Designing a minibinder for a SpoVG family protein

How can a small helical protein grip a surface that mixes exposed hydrophobic side chains with lysines, arginines and glutamates? That is the problem posed by this site on a SpoVG family protein from Oscillibacter, where a binder must cover nonpolar groups without stranding charges away from water. All structures and outcomes here come from computational prediction, and none from experiment.

Target: MNVMHEQINHLKFGTGTITAQDSSTVTVKFSKEYGSKKFLYPSAFKSYLALCDPSINERMSNELQLIQTLAETERIKRLAEEEKQHTLLEQKAASKKKAPVKKRLLKKSSTEKEETAAK

Starting binder: SSAIEALLKEIEKAIESGELDFDKLKDELKRRILKSKELRYEFMREVYRNPNFDASAIRFIERLMEEALKEQ

The predicted pose of the binder on its target:
């Protein structure tokens, strides 16, 4: 969604104009006191920035809602992947310590492999 | 770890203040986190767990990590 040259309101910095946009950031020029500041796009429009034009602001709100739904699914997937990697590192570290723990880890690894595949 | 918490707090502050500096944050990530594979893993885990980081923040941090790793 292109928001170049749109006016925005910021709770702290007041009214500003979008002077640059890329896929992940927008740059906003405020008054002389605050100057230019760079915010995350589109997430800044969720909390920090409000588009002055009501129709464009409504379109942004719809985009953010859709993006948030997709992002939540992606976050859950990423967390599952990181937990899997962390478990493997812990098992690897435990197997380096002493022989008595080794037998338990072998059984645990087989079970985890099957659970991961089912999902 | 306290290194992970400190850097995440710094990133949150930069996001809120509108003072995002990609190169500065990338260099901080390299110095504080990328010295250990375990810290790297834990850092990203904490990013994904942080309710204050939405999709845009996560993408920004993933770009920081990707670029920092290219320079290792």
């Amino acid at each position: 969604m292109n928001v170049m040259h749109e006016q925005i309101n910021h709770l702290k910095f007041g009214t500003g104009t979008i002077t640059a946009q890329d896929s992940s950031t927008v740059t906003v020029k405020f008054s002389k006191e605050y100057g230019s500041k760079k915010f995350l796009y589109p997430s800044a429009f969720k909390s920090y920035l409000a588009l002055c034009d009501p129709s464009i602001n409504e379109r942004m709100s719809n985009e953010l809602q859709l993006i948030q739904t997709l992002a939540e699914t992606e976050r859950i997937k990423r967390l599952a992947e990181e937990e899997k990697q962390h478990t493997l590192l812990e098992q690897k570290a435990a197997s380096k310590k002493k022989a008595p723990v080794k037998k338990r880890l072998l059984k645990k690894s087989s079970t985890e492999k099957e659970e991961t595949a089912a999902k | 770890s306290s290194a992970i918490e400190a850097l995440l707090k710094e990133i949150e502050k930069a996001i809120e203040s509108g003072e995002l500096d990609f190169d500065k944050l990338k260099d901080e990530l390299k110095r504080r986190i990328l010295k250990s594979k375990e810290l790297r893993y834990e850092f990203m885990r904490e990013v994904y767990r942080n309710p204050n980081f939405d999709a845009s923040a996560i993408r920004f941090i993933e770009r920081l990590m990707e670029e920092a790793l290219k320079e290792q």

Each mutant is made from the reference, the best design so far, and compared with it.

1. Binder G18, in a loop, shares a backbone hydrogen bond with target K38, while Y48 in helix 3 hydrogen-bonds through its backbone to target R75 and packs against R78, L79 and E82. What do G18M and Y48E do? The mutant is predicted to bind far worse, and has no reliable pose. Methionine may crowd the loop, or glutamate may poorly replace the ring.

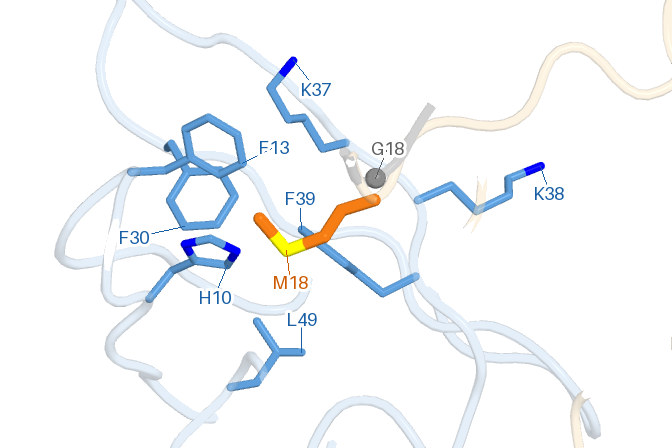
G18M, overlaid on the earlier pose near target K37, K38 and F39, with the old side chain gray, the new orange and target residues blue. Each close-up shows one of several predicted models, with close polar atoms joined by dashes; the description keeps to bonds found in a majority of the models.

2. Binder E16 in helix 1 rests against target Y48, and G18 pairs with target K38. How do E16I and G18Y fare? They are expected to hurt. No dependable pose emerges, so losing the glycine again is only a suspect.

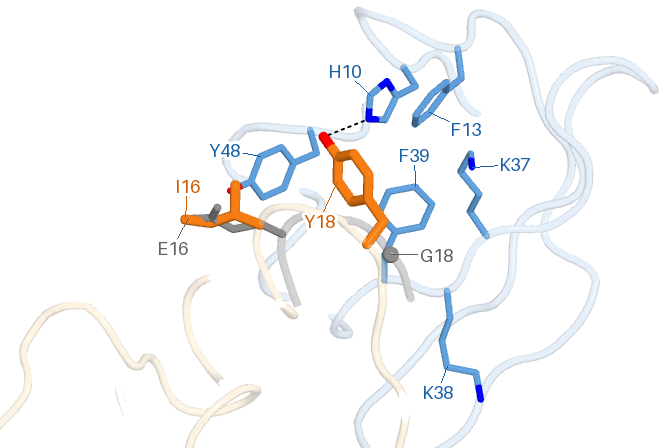
G18Y and E16I near target F13, K38 and Y48.

3. Binder S56 in helix 4 hydrogen-bonds to the backbone of target Y41 and S43. What if S56Y accompanies G18Y at the K38 contact? Predicted binding is far worse. The placement is uncertain, but either ring might obstruct a close approach to the target backbone.

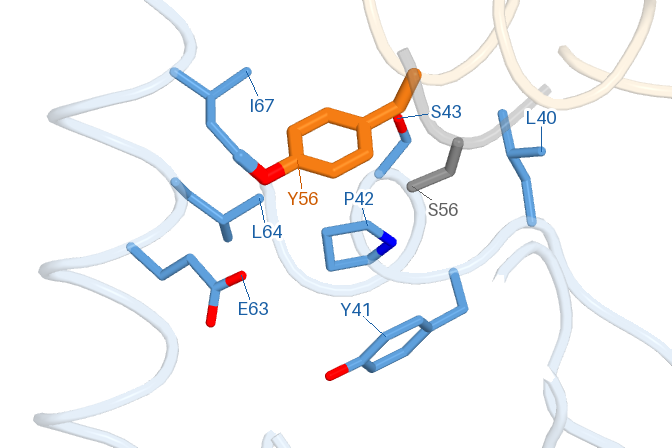
S56Y near target Y41, P42 and S43.

4. Binder S17 in helix 1 grazes target F13, K37 and F39, and loop residue P51 grazes R75. What follows from S17D and P51E? The mutant is predicted to bind better and becomes the reference. D17 edges toward target K12, suggesting charge attraction, while E51 makes no lasting contact. Binder A55 and I58 gain packing on target A71 and R75, and F53 loses its hydrogen bond to R75. Neither substitution can be credited alone.

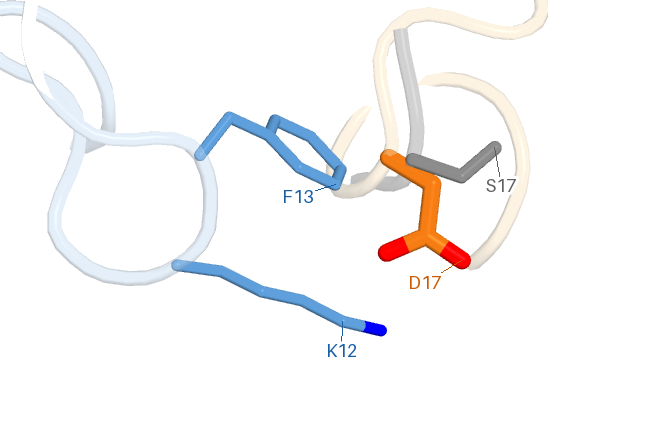
S17D beside target K12 and F13.

5. In helix 4, binder A55 touches target A71, and S56 touches L40 and S43 while hydrogen-bonding to the target backbone. What is the effect of A55L and S56Q? The pair is expected to help and is carried forward. L55 reaches target E74 as well as A71; Q56 keeps the hydrogen bonds and packs on P42 and S43. The longer side chains probably fill the interface more fully.

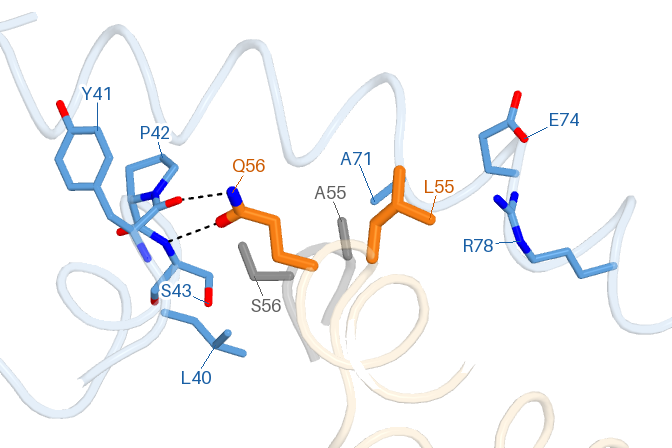
S56Q and A55L with target P42, S43, A71 and E74.

6. Binder loop residue L20 lies against target K38, F39 and L40, and E62 in helix 4 forms a salt bridge with R78. How do L20Q and E62M compare? The mutant is predicted to bind far worse. The binder shifts, Q20 merely brushes target S36, M62 finds no stable partner, and the G18 and E19 contacts with target K38 and K37 break. Losing hydrophobic packing, the charge pair or both could be responsible.

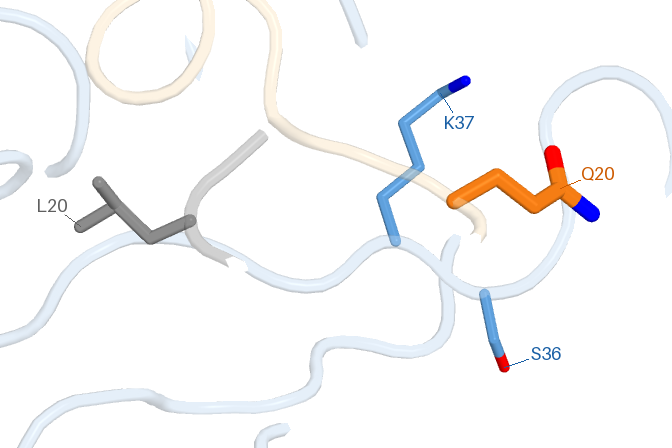
L20Q near target S36 and K37, with the old binder overlaid on the new pose.

7. Binder K37 in helix 3 has no steady contact, and loop residue D54 skims target S43, K46 and R75. What happens with K37R and D54P? Predicted binding is better, making this the reference. P54 packs against target S43 and R37 just reaches L89, although binder N50 loses its hydrogen bond to R75. Proline may stiffen the approach to helix 4, but its contribution is not isolated.

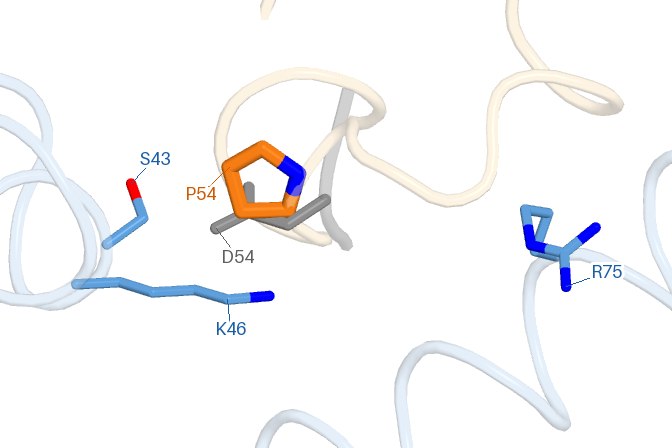
D54P near target S43, K46 and R75.

8. Binder G18 pairs with the backbone of target K38, next to K37. What does G18D do by itself? It is expected to hurt greatly, and no trustworthy pose remains. Since methionine and tyrosine also appear in poorer mutants, the loop probably needs glycine's small size or unusual backbone angles, even with positive charges nearby.

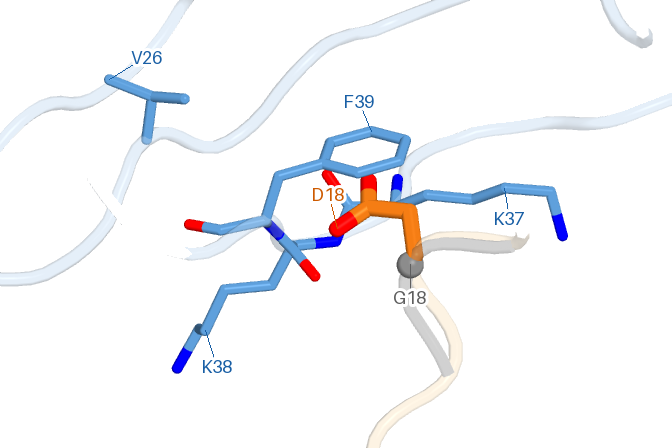
G18D overlaid on the earlier pose, near target K37, K38 and F39.

9. In helix 4, binder F60 covers target L40 and E62 pairs with R78. What comes of F60H and E62L? This mutant is predicted to bind far worse. H60 hydrogen-bonds to target S24 instead, and L62 hardly reaches R78. One new hydrogen bond apparently cannot repay the lost packing and salt bridge.

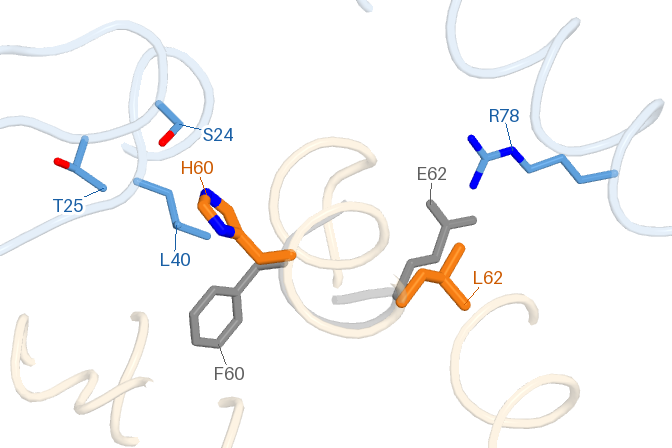
F60H and E62L with target S24, L40 and R78.

10. In helix 3, binder Y41 lies on target E82, E83 and H86, and Y48 on R78, L79 and E82. Where do Y41S and Y48I lead? They are expected to hurt. I48 preserves the tyrosine's contacts, including the backbone bond to target R75, but S41 scarcely touches the target. Binder R45 gains packing on E82 and H86, yet the missing ring at position 41 seems the likelier cost.

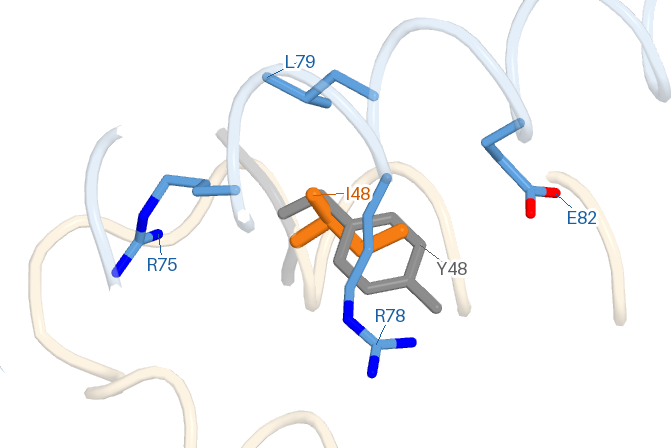
Y48I with target R75, R78, L79 and E82.

11. Binder E16 now hydrogen-bonds through its backbone to target H10 and rests on target Y48. How does E16A fare? It is predicted to bind better and becomes the reference. Both contacts persist, so they do not explain the gain. Alanine favors helices and may spare the cost of partly burying a charge.

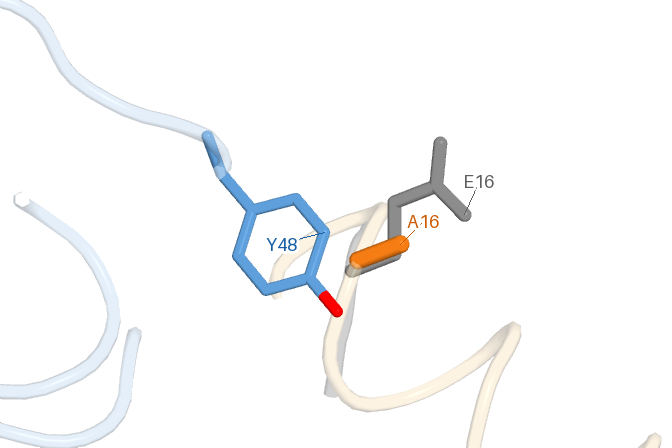
E16A beside target Y48.

12. Binder loop residue E19 forms a salt bridge with target K37, while M65 in helix 4 has no regular partner. What do E19D and M65R do? Predicted binding is about the same, and the reference stands. D19 keeps the bridge and R65 adds one to target E82. Exposed charge pairs often yield little, since water competes for both partners.

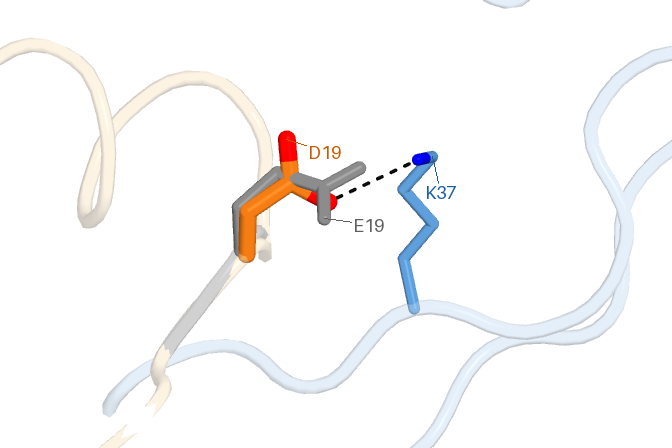
E19D beside target K37.

13. Binder A16 contacts target H10 and Y48, and M44 in helix 3 packs on target E82. What about A16Y with M44Y? The pair is expected to hurt badly. No convincing pose is found. Either tyrosine might be too bulky; crowding at position 16 would fit the results with alanine and isoleucine.

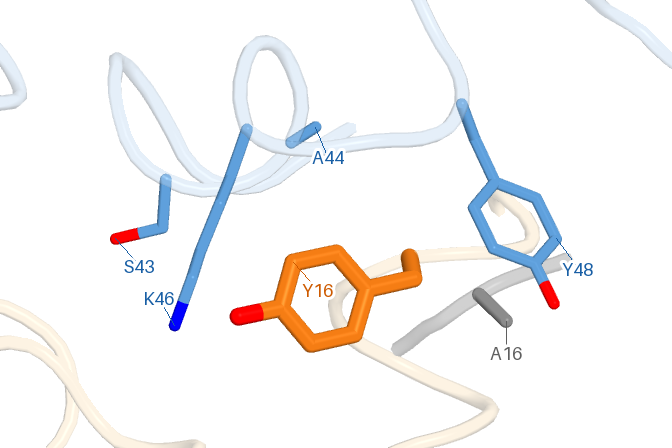
A16Y near target S43, K46 and Y48.

14. Binder E19 pairs with target K37. What does E19D do alone? Expected binding is essentially unchanged, so the reference keeps E19. The shorter acid still makes the salt bridge, suggesting that either length serves and that M65R was also roughly neutral.

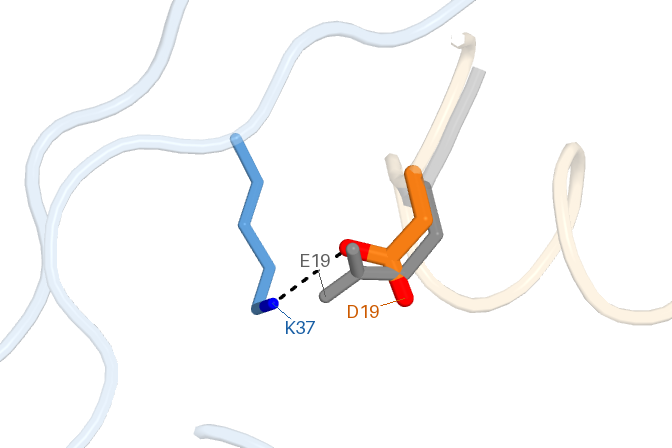
E19D next to target K37.

15. Binder E19 holds target K37, and R63 in helix 4 now only brushes S24. What results from E19H and R63T? The mutant is predicted to bind far worse. H19 loses the salt bridge and grazes target K38, while T63 has no persistent contact. Given aspartate's result, the lost negative charge is a plausible cause, though R63T may contribute.

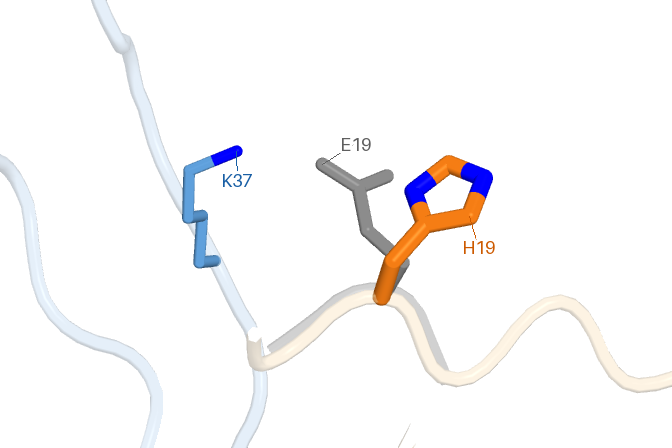
E19H near target K37.

16. Binder E38 in helix 3 hydrogen-bonds to target H86, and F60 packs on L40. How do E38F and F60R fare? Far worse binding is predicted. F38 finds target L89, E90 and A93, but R60 only skims S24, and binder L20 and Q56 lose packing on target F39, L40 and P42. The new contacts probably cannot offset that loosened hydrophobic cluster.

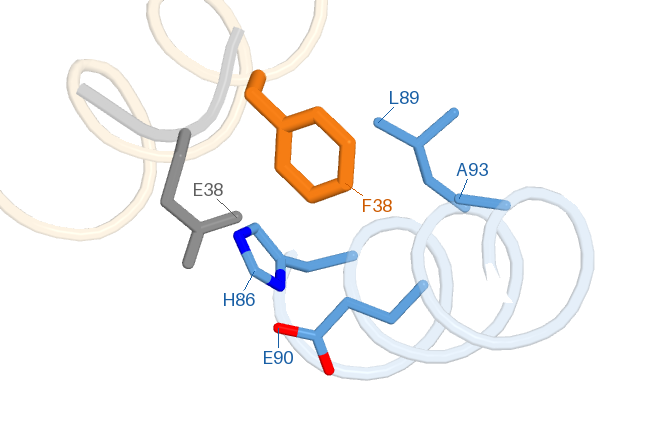
E38F with target H86, L89, E90 and A93.

17. Binder Y41 rests on target E82 and H86. What is the effect of Y41A? It is expected to hurt. A41 hardly reaches E82, although binder R45 gains packing on E82 and H86, and R49 pairs with target E83. As with serine, a small side chain seems unable to replace the ring's broad contact.

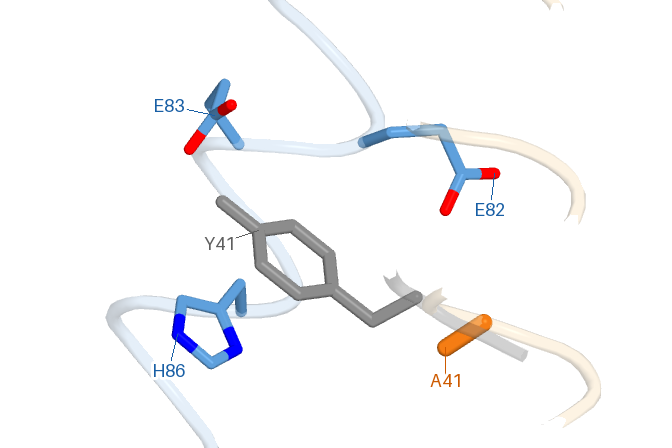
Y41A near target E82, E83 and H86.

The best design overall is mutant 11, which carries E16A, S17D, K37R, P51E, D54P, A55L and S56Q. It has a confidently modelled interface and is predicted to bind far better than the starting binder.

Final binder: SSAIEALLKEIEKAIADGELDFDKLKDELKRRILKSRELRYEFMREVYRNENFPLQAIRFIERLMEEALKEQ

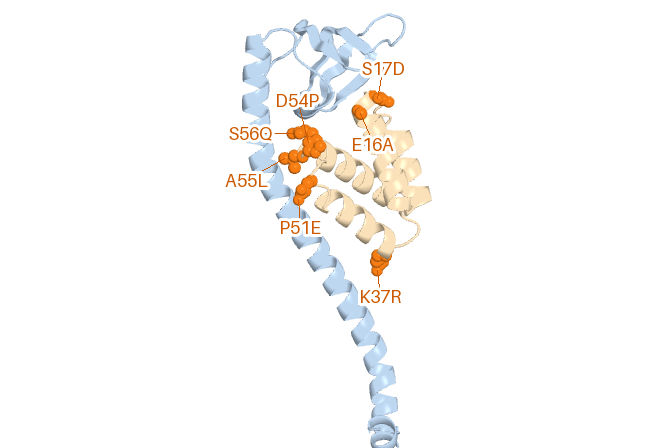
The final complex, with the target pale blue, the binder pale orange and side chains changed from the start as orange spheres.

What does this target want from a binder? Along the target strand from K37 to L40, the predictions favor glycine at binder position 18 for backbone pairing, either acid at 19 facing K37, and hydrophobic I15, L20 and F60 around L40. Nearby they favor alanine at 16 and aspartate at 17, which pairs with target K12 in the final model.

Along the target's long helix, they favor a large ring at binder position 41 over E82 and H86, a bulky side chain at 48 against R78 and L79, and glutamate at 62 facing R78. Binder P54, L55 and Q56 add packing on target P42, S43, A71 and E74.

The clearest things to avoid are replacing binder G18 and shrinking Y41. Polar residues at 20 or 60, loss of the acids at 19 or 62, and tyrosine at 16, 44 or 56 also look unfavorable, though that evidence comes only from paired substitutions.